The target was IP18436p, from the melanogaster subgroup.

Target sequence: MTFYLEHVLTGDRINLNEGIQILGRHSSCTWVLKYDYMSRYHALIHVNQGDIFIKEMETNNGIFLNYWPTRIGSSWCEVNVGDVLYFGVQLGIEHDGEIPNTFGIFTVKSSG

Starting antibody Fv, numbered sequentially along each chain: VH: QVQLVQSGAEVKKPGASVKVSCKASGYTFYRQTAHWVRQAPGQGLEWMGRIKFYGDYAKYAPRLQDRVTMTRDTSTSTVYMELSSLRSEDTAVYYCARLPSGPQDLKEYWGQGTTVTVSS VL: DVVMTQSPLSLPVTLGQPASISCKSSQSADDYYLADDLNWFQQRPGQSPRRLIYEVSKRASGVPDRFSGSGSGTDFTLKISRVEAEDVGVYYCMQRFLFLRTFGQGTRLEIK

Structure prediction before any mutation:
Amino acid sequence: MTFYLEHVLTGDRINLNEGIQILGRHSSCTWVLKYDYMSRYHALIHVNQGDIFIKEMETNNGIFLNYWPTRIGSSWCEVNVGDVLYFGVQLGIEHDGEIPNTFGIFTVKSSG
Amino acid sequence: QVQLVQSGAEVKKPGASVKVSCKASGYTFYRQTAHWVRQAPGQGLEWMGRIKFYGDYAKYAPRLQDRVTMTRDTSTSTVYMELSSLRSEDTAVYYCARLPSGPQDLKEYWGQGTTVTVSS
Amino acid sequence: DVVMTQSPLSLPVTLGQPASISCKSSQSADDYYLADDLNWFQQRPGQSPRRLIYEVSKRASGVPDRFSGSGSGTDFTLKISRVEAEDVGVYYCMQRFLFLRTFGQGTRLEIK
């Protein structure tokens, strides 16, 4: 089973490989992502034999899961296929207006 | 209202197996992890393992992995825990639970518990 | 395997007095990327457990401020500043380490 993040507007994919991966704007990240409000070292993702865990690294803007009102923080949070991750932005289910395709908003998906 | 409804009490002999069910009502396990936790009489909580509806379905506590099997039925939003080669020490209340997936996660649901008694 | 050791196992307390429960983890590694949070659960007589504390020191929603957690490394403490009658029950520390959940053996708090 292969996991990936798929951007909700563009369909761009980020493969989630087994082990630890760093997401952020800095060139030393595993995945270099240049979405609005993303930090240089934004997130750690740990894929471990069918489990996906995420936590914040060095970010002022945080990471939000689905419509939760509170950022996930610096402890490992389990995510599942179908979850929506918001890197550096927080959108509620009742937000008003168009979502820019420059926002880092991804659905967790699997193939296999 | 969200409920986790477990199957009824069981009386078993040593060496037998038991299979306990847990069905979500007002809630589904589809994108969630179900945990199994047991509590022997007068003892503390013991985590047994967890099951998901996709990928590698189940992971178990190391000391139980040789005897425990967890399965699921997606069409009925039901998970199962089967414990084989029962011993008297397996007498316990068995809970299914949806435990928080991270610190900010407020969703926590426990089943009512299923008493399994292992006696000769 | 991670083992969580609690002390004391039985804690008689006078109403209105403080209570303190210790929890020690057998895992002493300083792996910052794999470290996870320490939780405290309360189980009142005849009820299912509920979470009191997460991330060592943060109170779960609806938990009174008389409950506090502290600690680092392998040593953690739950404190109740002024014990009330409703606090009778068993208290468990629980280490979340990725998919694993490891409970301490429990501390039974009683009013003497």
């Amino acid at each position: 089973m292969t996991f990936y993040l798929e951007h909700v507007l563009t369909g761009d994919r980020i493969n989630l490989n087994e082990g630890i991966q760093i997401l952020g704007r800095h060139s030393s990240c595993t995945w270099v992502l240049k979405y609005d409000y993303m930090s240089r070292y934004h997130a750690l993702i740990h894929v471990n034999q069918g489990d996906i865990f995420i936590k914040e690294m060095e970010t002022n803007n945080g990471i939000f899961l689905n419509y939760w009102p509170t950022r996930i923080g610096s402890s490992w949070c389990e995510v599942n296929v179908g979850d929506v991750l918001y890197f550096g932005v927080q959108l509620g289910i009742e937000h008003d207006g168009e979502i820019p395709n420059t926002f880092g908003i991804f659905t967790v998906k699997s193939s296999g | 209202q969200v409920q986790l409804v477990q199957s009824g009490a069981e009386v078993k002999k040593p060496g037998a197996s038991v299979k306990v069910s847990c069905k979500a009502s007002g809630y589904t396990f589809y994108r969630q992890t179900a945990h199994w936790v047991r509590q022997a009489p007068g003892q503390g909580l013991e985590w047994m393992g967890r099951i998901k509806f996709y990928g590698d379905y189940a992971k178990y506590a190391p000391r139980l992995q040789d005897r425990v099997t967890m399965t699921r039925d997606t069409s009925t939003s039901t998970v199962y825990m089967e414990l084989s080669s029962l011993r008297s020490e397996d007498t316990a209340v068995y809970y299914c639970a949806r435990l928080p997936s991270g610190p900010q996660d407020l969703k926590e649901y426990w089943g009512q518990g299923t008493t399994v008694t292992v006696s000769s | 395997d991670v083992v969580m050791t609690q002390s004391p196992l039985s804690l008689p307390v006078t109403l209105g007095q403080p209570a303190s429960i210790s929890c020690k983890s057998s895992q002493s590694a300083d792996d910052y990327y794999l470290a996870d949070d320490l939780n405290w659960f309360q189980q009142r007589p005849g009820q299912s457990p509920r979470r009191l504390i997460y991330e060592v020191s943060k109170r779960a929603s609806g938990v009174p401020d008389r409950f506090s957690g502290s600690g680092s490394g392998t040593d953690f403490t739950l404190k109740i500043s002024r014990v009330e009658a409703e606090d009778v029950g068993v208290y468990y520390c629980m280490q979340r380490f990725l998919f694993l959940r490891t409970f301490g053996q429990g501390t039974r708090l009683e009013i003497k």

Every structure and change in binding described here was predicted by computation, and none was measured.

## Mutant 1

Heavy arginine 31 to histidine, heavy serine 101 to aspartate and light aspartate 36 to phenylalanine together scored below the starting design. Heavy Arg31 had hydrogen-bonded to target Asn80 and Gly82, and heavy Ser101 to the backbone of target Glu78. The mutant could not be placed reliably, but an aspartate beside that glutamate may have been repelled.

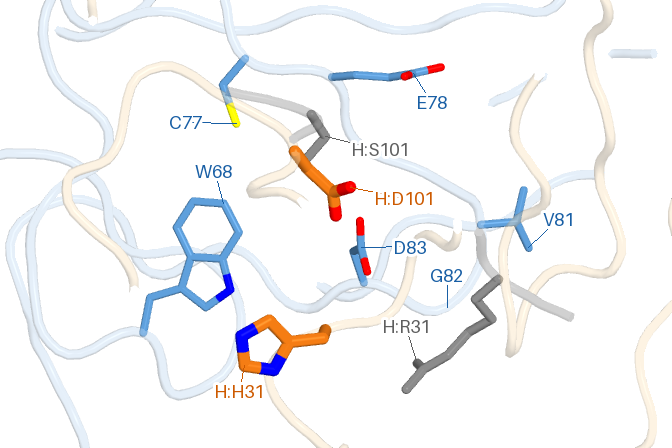
Heavy serine 101 to aspartate and arginine 31 to histidine near target Glu78 and Gly82, with old side chains gray, new ones orange and target residues blue. Throughout, dashed lines are the polar contacts of just the one model drawn; a bond that most other predictions lack is treated as absent in the text.

## Mutant 2

Heavy arginine 50 to glutamate, heavy tyrosine 54 to arginine and light aspartate 37 to asparagine were predicted to weaken binding. Heavy Arg50 had formed a salt bridge with target Asp51, so the charge reversal was a plausible cause, though no dependable structure emerged to support it.

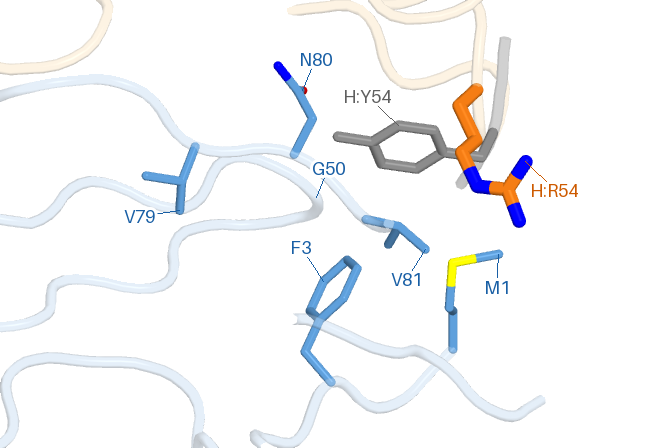
Heavy tyrosine 54 to arginine, with target Phe3, Asn80 and Val81.

## Mutant 3

The combination of heavy glycine 55 to phenylalanine, light tyrosine 33 to lysine and light phenylalanine 99 to asparagine scored below the start. Light Tyr33 had rested on target Leu44, a hydrophobic contact that lysine might serve poorly. The new contacts were uncertain.

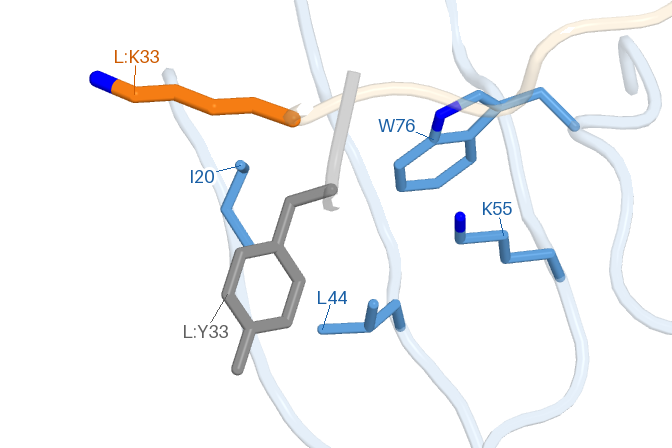
Light tyrosine 33 to lysine, overlaid on the earlier pose near target Ile20 and Leu44.

## Mutant 4

Changing heavy aspartate 56 to glycine, serine 101 to leucine and proline 103 to lysine was predicted to be harmful. Heavy Ser101 and Pro103 had lain against target Glu78 and Ser75, respectively. With no trustworthy model of the mutant, the contacts could not explain the decline.

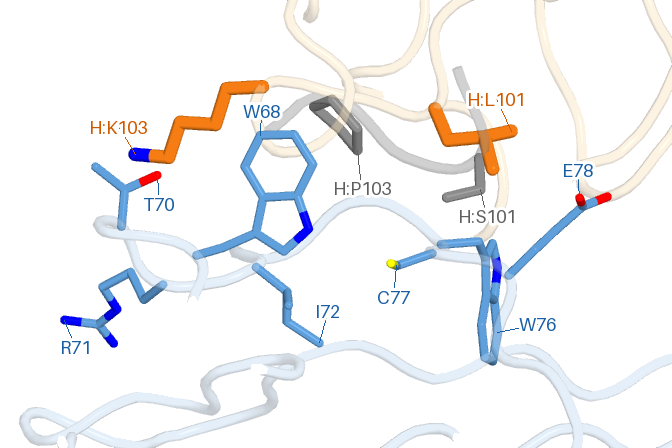
Heavy proline 103 to lysine and serine 101 to leucine, with target Ile72 and Glu78.

## Mutant 5

With heavy lysine 52 to arginine, light aspartate 36 to glycine and light glutamate 55 to arginine, the antibody was predicted to bind more weakly. Heavy Lys52 had bridged target Asp51 and Glu78, while light Glu55 had hydrogen-bonded to target Ser75. Arginine may have fitted poorly at either site, but the binding geometry was unresolved.

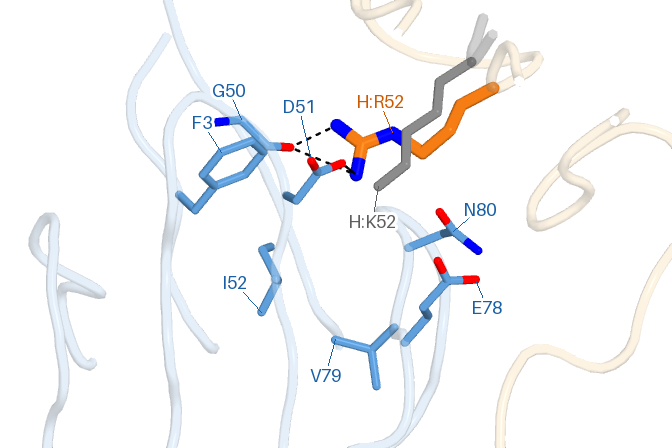
Heavy lysine 52 to arginine among target Asp51, Glu78 and Asn80.

## Mutant 6

Heavy glutamine 104 to tryptophan, light tyrosine 33 to serine and light phenylalanine 99 to methionine scored below the start, which remained the current lead. Heavy Gln104 had lain against target Trp68, Thr70 and Ile72. No reliable complex showed whether tryptophan fitted there, and losing the light Tyr33 ring could also have mattered.

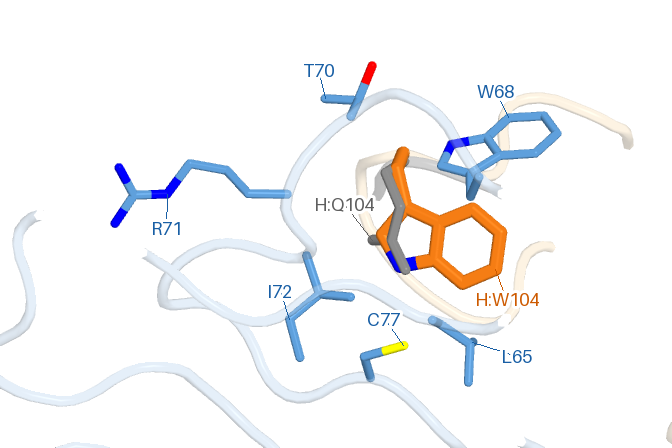
Heavy glutamine 104 to tryptophan beside target Trp68, Thr70 and Ile72.

## Mutant 7

Heavy tyrosine 54 to leucine, light leucine 34 to isoleucine and light alanine 35 to proline scored far above the start, and this mutant became the current lead. Heavy Leu54 kept only the tyrosine's packing against target Val81. Both light positions had been marginal contacts, but light Ile34 now made a backbone hydrogen bond to target Trp76, and light Pro35 nestled against target His46, Phe53 and Trp76.

Proline stiffens a loop and sits well on aromatic rings, which may have outweighed light Leu98 losing contact with two of those rings. No edit was tested alone, however.

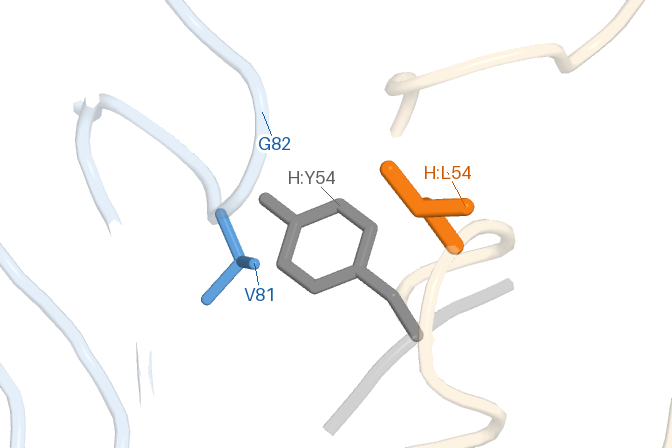
Heavy tyrosine 54 to leucine near target Val81 and Gly82, with the old binder overlaid on the new pose.

## Mutant 8

Changing heavy lysines 52 and 59 to tyrosine was predicted to be very harmful. Both had formed salt bridges with target Asp51 in the current lead. The mutant's placement was uncertain, but removing two positive charges around that carboxylate was the likely cost.

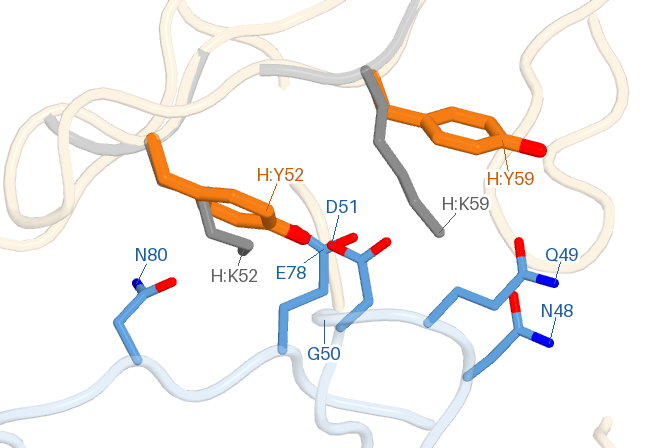
Heavy lysines 52 and 59 to tyrosine, overlaid on the earlier pose around target Asp51.

## Mutant 9

Heavy arginine 50 to tyrosine with light tyrosine 32 to aspartate scored far below the current lead. Although no convincing pose emerged, the edits removed another charged partner of target Asp51 and a ring that had covered target Leu44 and Lys55. Either loss could have contributed.

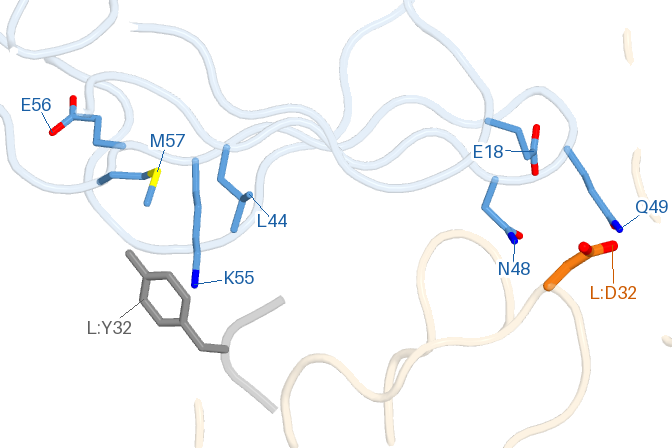
Light tyrosine 32 to aspartate, overlaid on the earlier pose near target Leu44 and Lys55.

## Mutant 10

Three heavy edits, lysine 52 to tyrosine, serine 101 to tryptophan and glutamine 104 to tyrosine, gave much weaker predicted binding. The new contacts could not be assigned. As in mutant 8, heavy Lys52 was gone, again suggesting that its salt bridge to target Asp51 mattered.

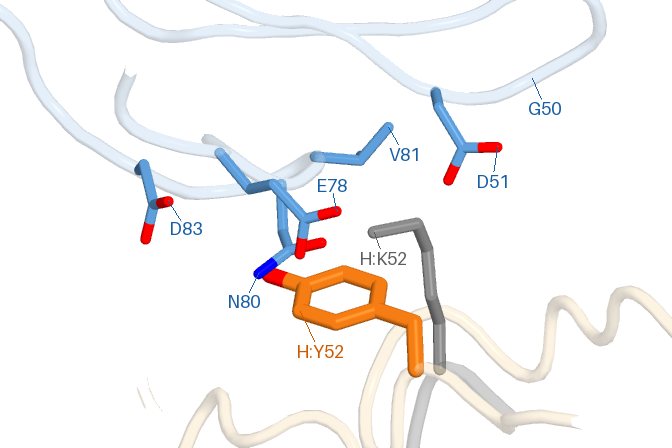
Heavy lysine 52 to tyrosine, overlaid on the earlier pose near target Asp51 and Asn80.

## Mutant 11

Pairing heavy serine 101 to histidine with light arginine 101 to lysine scored far below the current lead. Heavy His101 preserved the serine's contacts with target Glu78, whereas light Lys101 lost the arginine's salt bridge to it. The shorter lysine may not have reached, although hydrogen bonds from heavy Tyr57 and Lys59 to target Gln49 also disappeared.

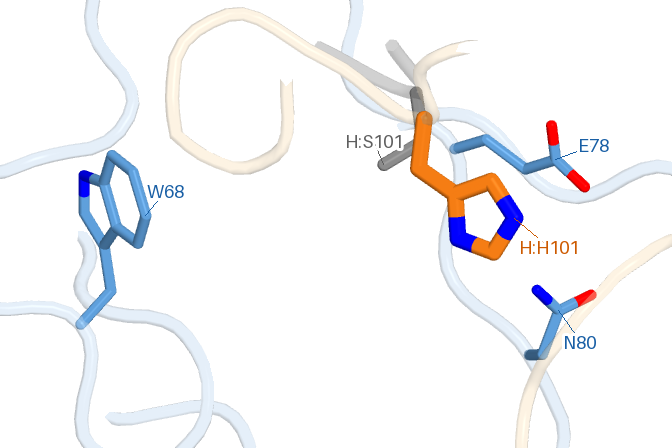
Heavy serine 101 to histidine, with target Trp68, Glu78 and Asn80.

## Mutant 12

Heavy proline 103 to lysine, light tyrosine 32 to proline and light phenylalanine 99 to glycine were predicted to be helpful and were carried forward. Heavy position 103 exchanged packing against target Ser75 for a hydrogen bond to the backbone of target Ile72. Light Pro32 lost the tyrosine's packing but kept its backbone bond to target Lys55, and light position 99 stayed peripheral.

Light Arg96 also gained a salt bridge to target Glu78, while heavy Ser101 lost its backbone bond there. The new polar contacts may have tipped the balance, though the same lysine edit had not rescued mutant 4.

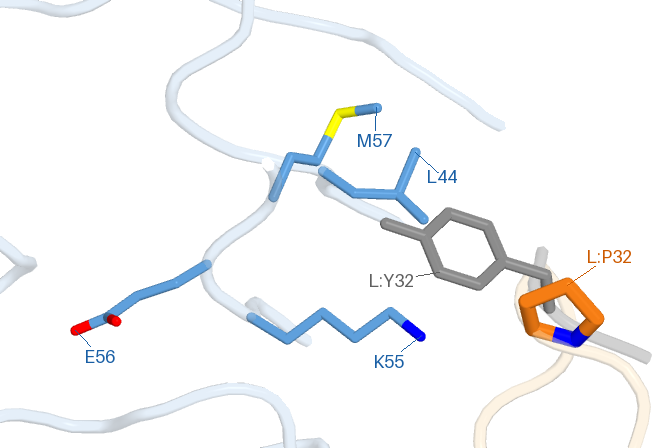
Light tyrosine 32 to proline beside target Leu44 and Lys55.

## Mutant 13

Heavy leucine 54 to phenylalanine, light aspartate 36 to threonine and light glycine 99 to isoleucine scored far below the current lead. Heavy Phe54 still touched target Val81, light Thr36 made no lasting contact, and light Ile99 pressed against target Asp51 and Phe53. The added bulk may have shifted the interface, since heavy Lys103 and light Pro32 both lost their hydrogen bonds.

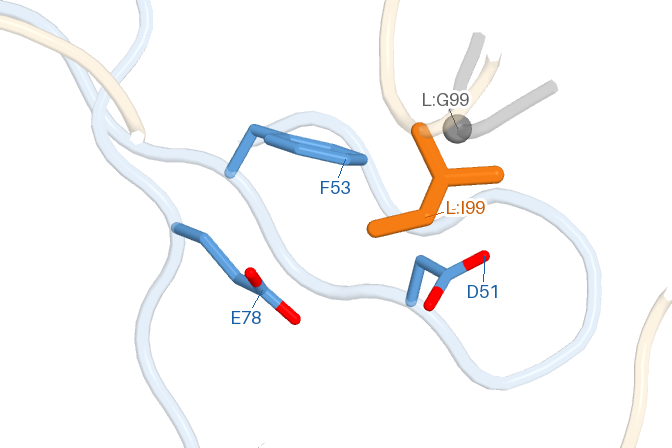
Light glycine 99 to isoleucine, with target Asp51 and Phe53.

## Mutant 14

With heavy glycine 102 to asparagine and glutamine 104 to phenylalanine, the antibody was predicted to bind more tightly and became the current lead. Where glycine had made no stable contact, heavy Asn102 met target Cys77 and hydrogen-bonded to the backbone of target Glu78. Heavy Gln104 had by then packed only against target Trp68, whereas phenylalanine also reached target Leu65, Thr70, Ile72 and Cys77. This largely nonpolar patch probably suited a ring better than an amide, though either edit could have supplied the gain.

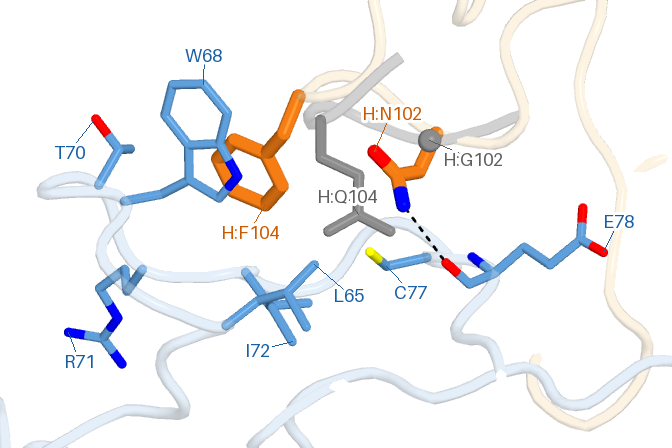
Heavy glutamine 104 to phenylalanine and glycine 102 to asparagine, with target Leu65, Trp68, Ile72, Cys77 and Glu78.

## Mutant 15

Light proline 35 to glutamate and glycine 99 to serine were predicted to be strongly harmful. Light Glu35 retained the aromatic contacts and added a hydrogen bond to target His46, while light Ser99 bonded to target Asp51. However, light Ile34 lost its backbone bond to target Trp76, and light Leu98 left target His46. Loosening the loop and partly burying a charge may have cost more than the new bonds returned.

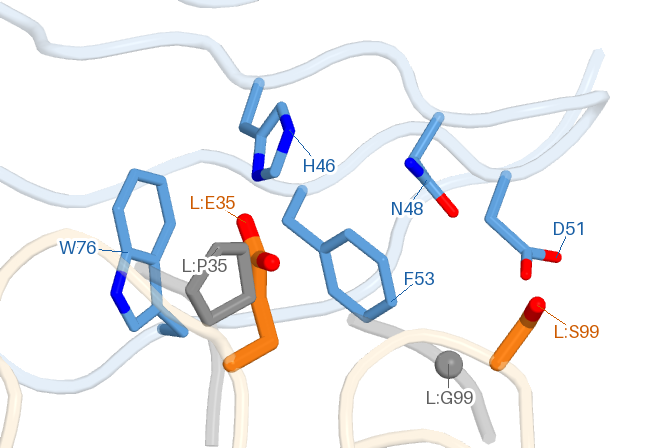
Light proline 35 to glutamate and glycine 99 to serine, with target His46, Asp51, Phe53 and Trp76.

## Mutant 16

Heavy glycine 55 to aspartate and serine 101 to proline scored above the current lead, and both were kept. The glycine had only grazed target Met1, whereas heavy Asp55 packed against it and hydrogen-bonded to target Ser110. Heavy Pro101 stayed against target Glu78, and the serine's backbone bond there had already gone. The added contacts, a stiffer loop or both may have helped.

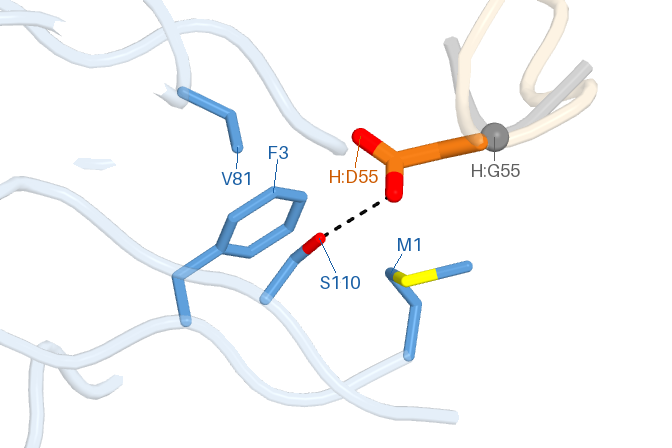
Heavy glycine 55 to aspartate near target Met1 and Ser110.

## The resulting design

Mutant 16, which also carried the edits of mutants 7, 12 and 14, was the best overall. It had a confidently modelled interface and was predicted to bind far more tightly than the start.

Final sequence: VH: QVQLVQSGAEVKKPGASVKVSCKASGYTFYRQTAHWVRQAPGQGLEWMGRIKFLDDYAKYAPRLQDRVTMTRDTSTSTVYMELSSLRSEDTAVYYCARLPPNKFDLKEYWGQGTTVTVSS VL: DVVMTQSPLSLPVTLGQPASISCKSSQSADDPYIPDDLNWFQQRPGQSPRRLIYEVSKRASGVPDRFSGSGSGTDFTLKISRVEAEDVGVYYCMQRFLGLRTFGQGTRLEIK

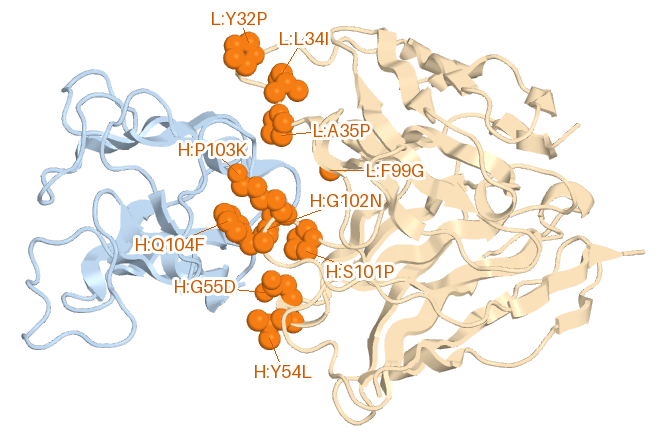
The final complex, with the target pale blue, the binder pale orange and side chains that differ from the start as orange spheres.

## What the target wanted

The predictions favored positive side chains around two target acids: heavy Arg50, Lys52 and Lys59 at target Asp51, and heavy Lys52 and light Arg96 at target Glu78. They also favored nonpolar packing, with light Pro35 on target His46, Phe53 and Trp76, heavy Phe104 in the patch around target Trp68, heavy Leu54 on target Val81, and light Tyr33 on target Ile20 and Leu44. Heavy positions 55, 102 and 103 suited hydrogen-bonding side chains, while light residues 32 to 34 bonded through their backbone.

Because the edits came in groups, the cautions remain inferences. The predictions disfavored removing the charges around target Asp51, replacing light Tyr33, Pro35 or Arg101, and adding a side chain back at light Gly99. New contacts did not appear to pay when they displaced the backbone hydrogen bonds of the first light-chain loop.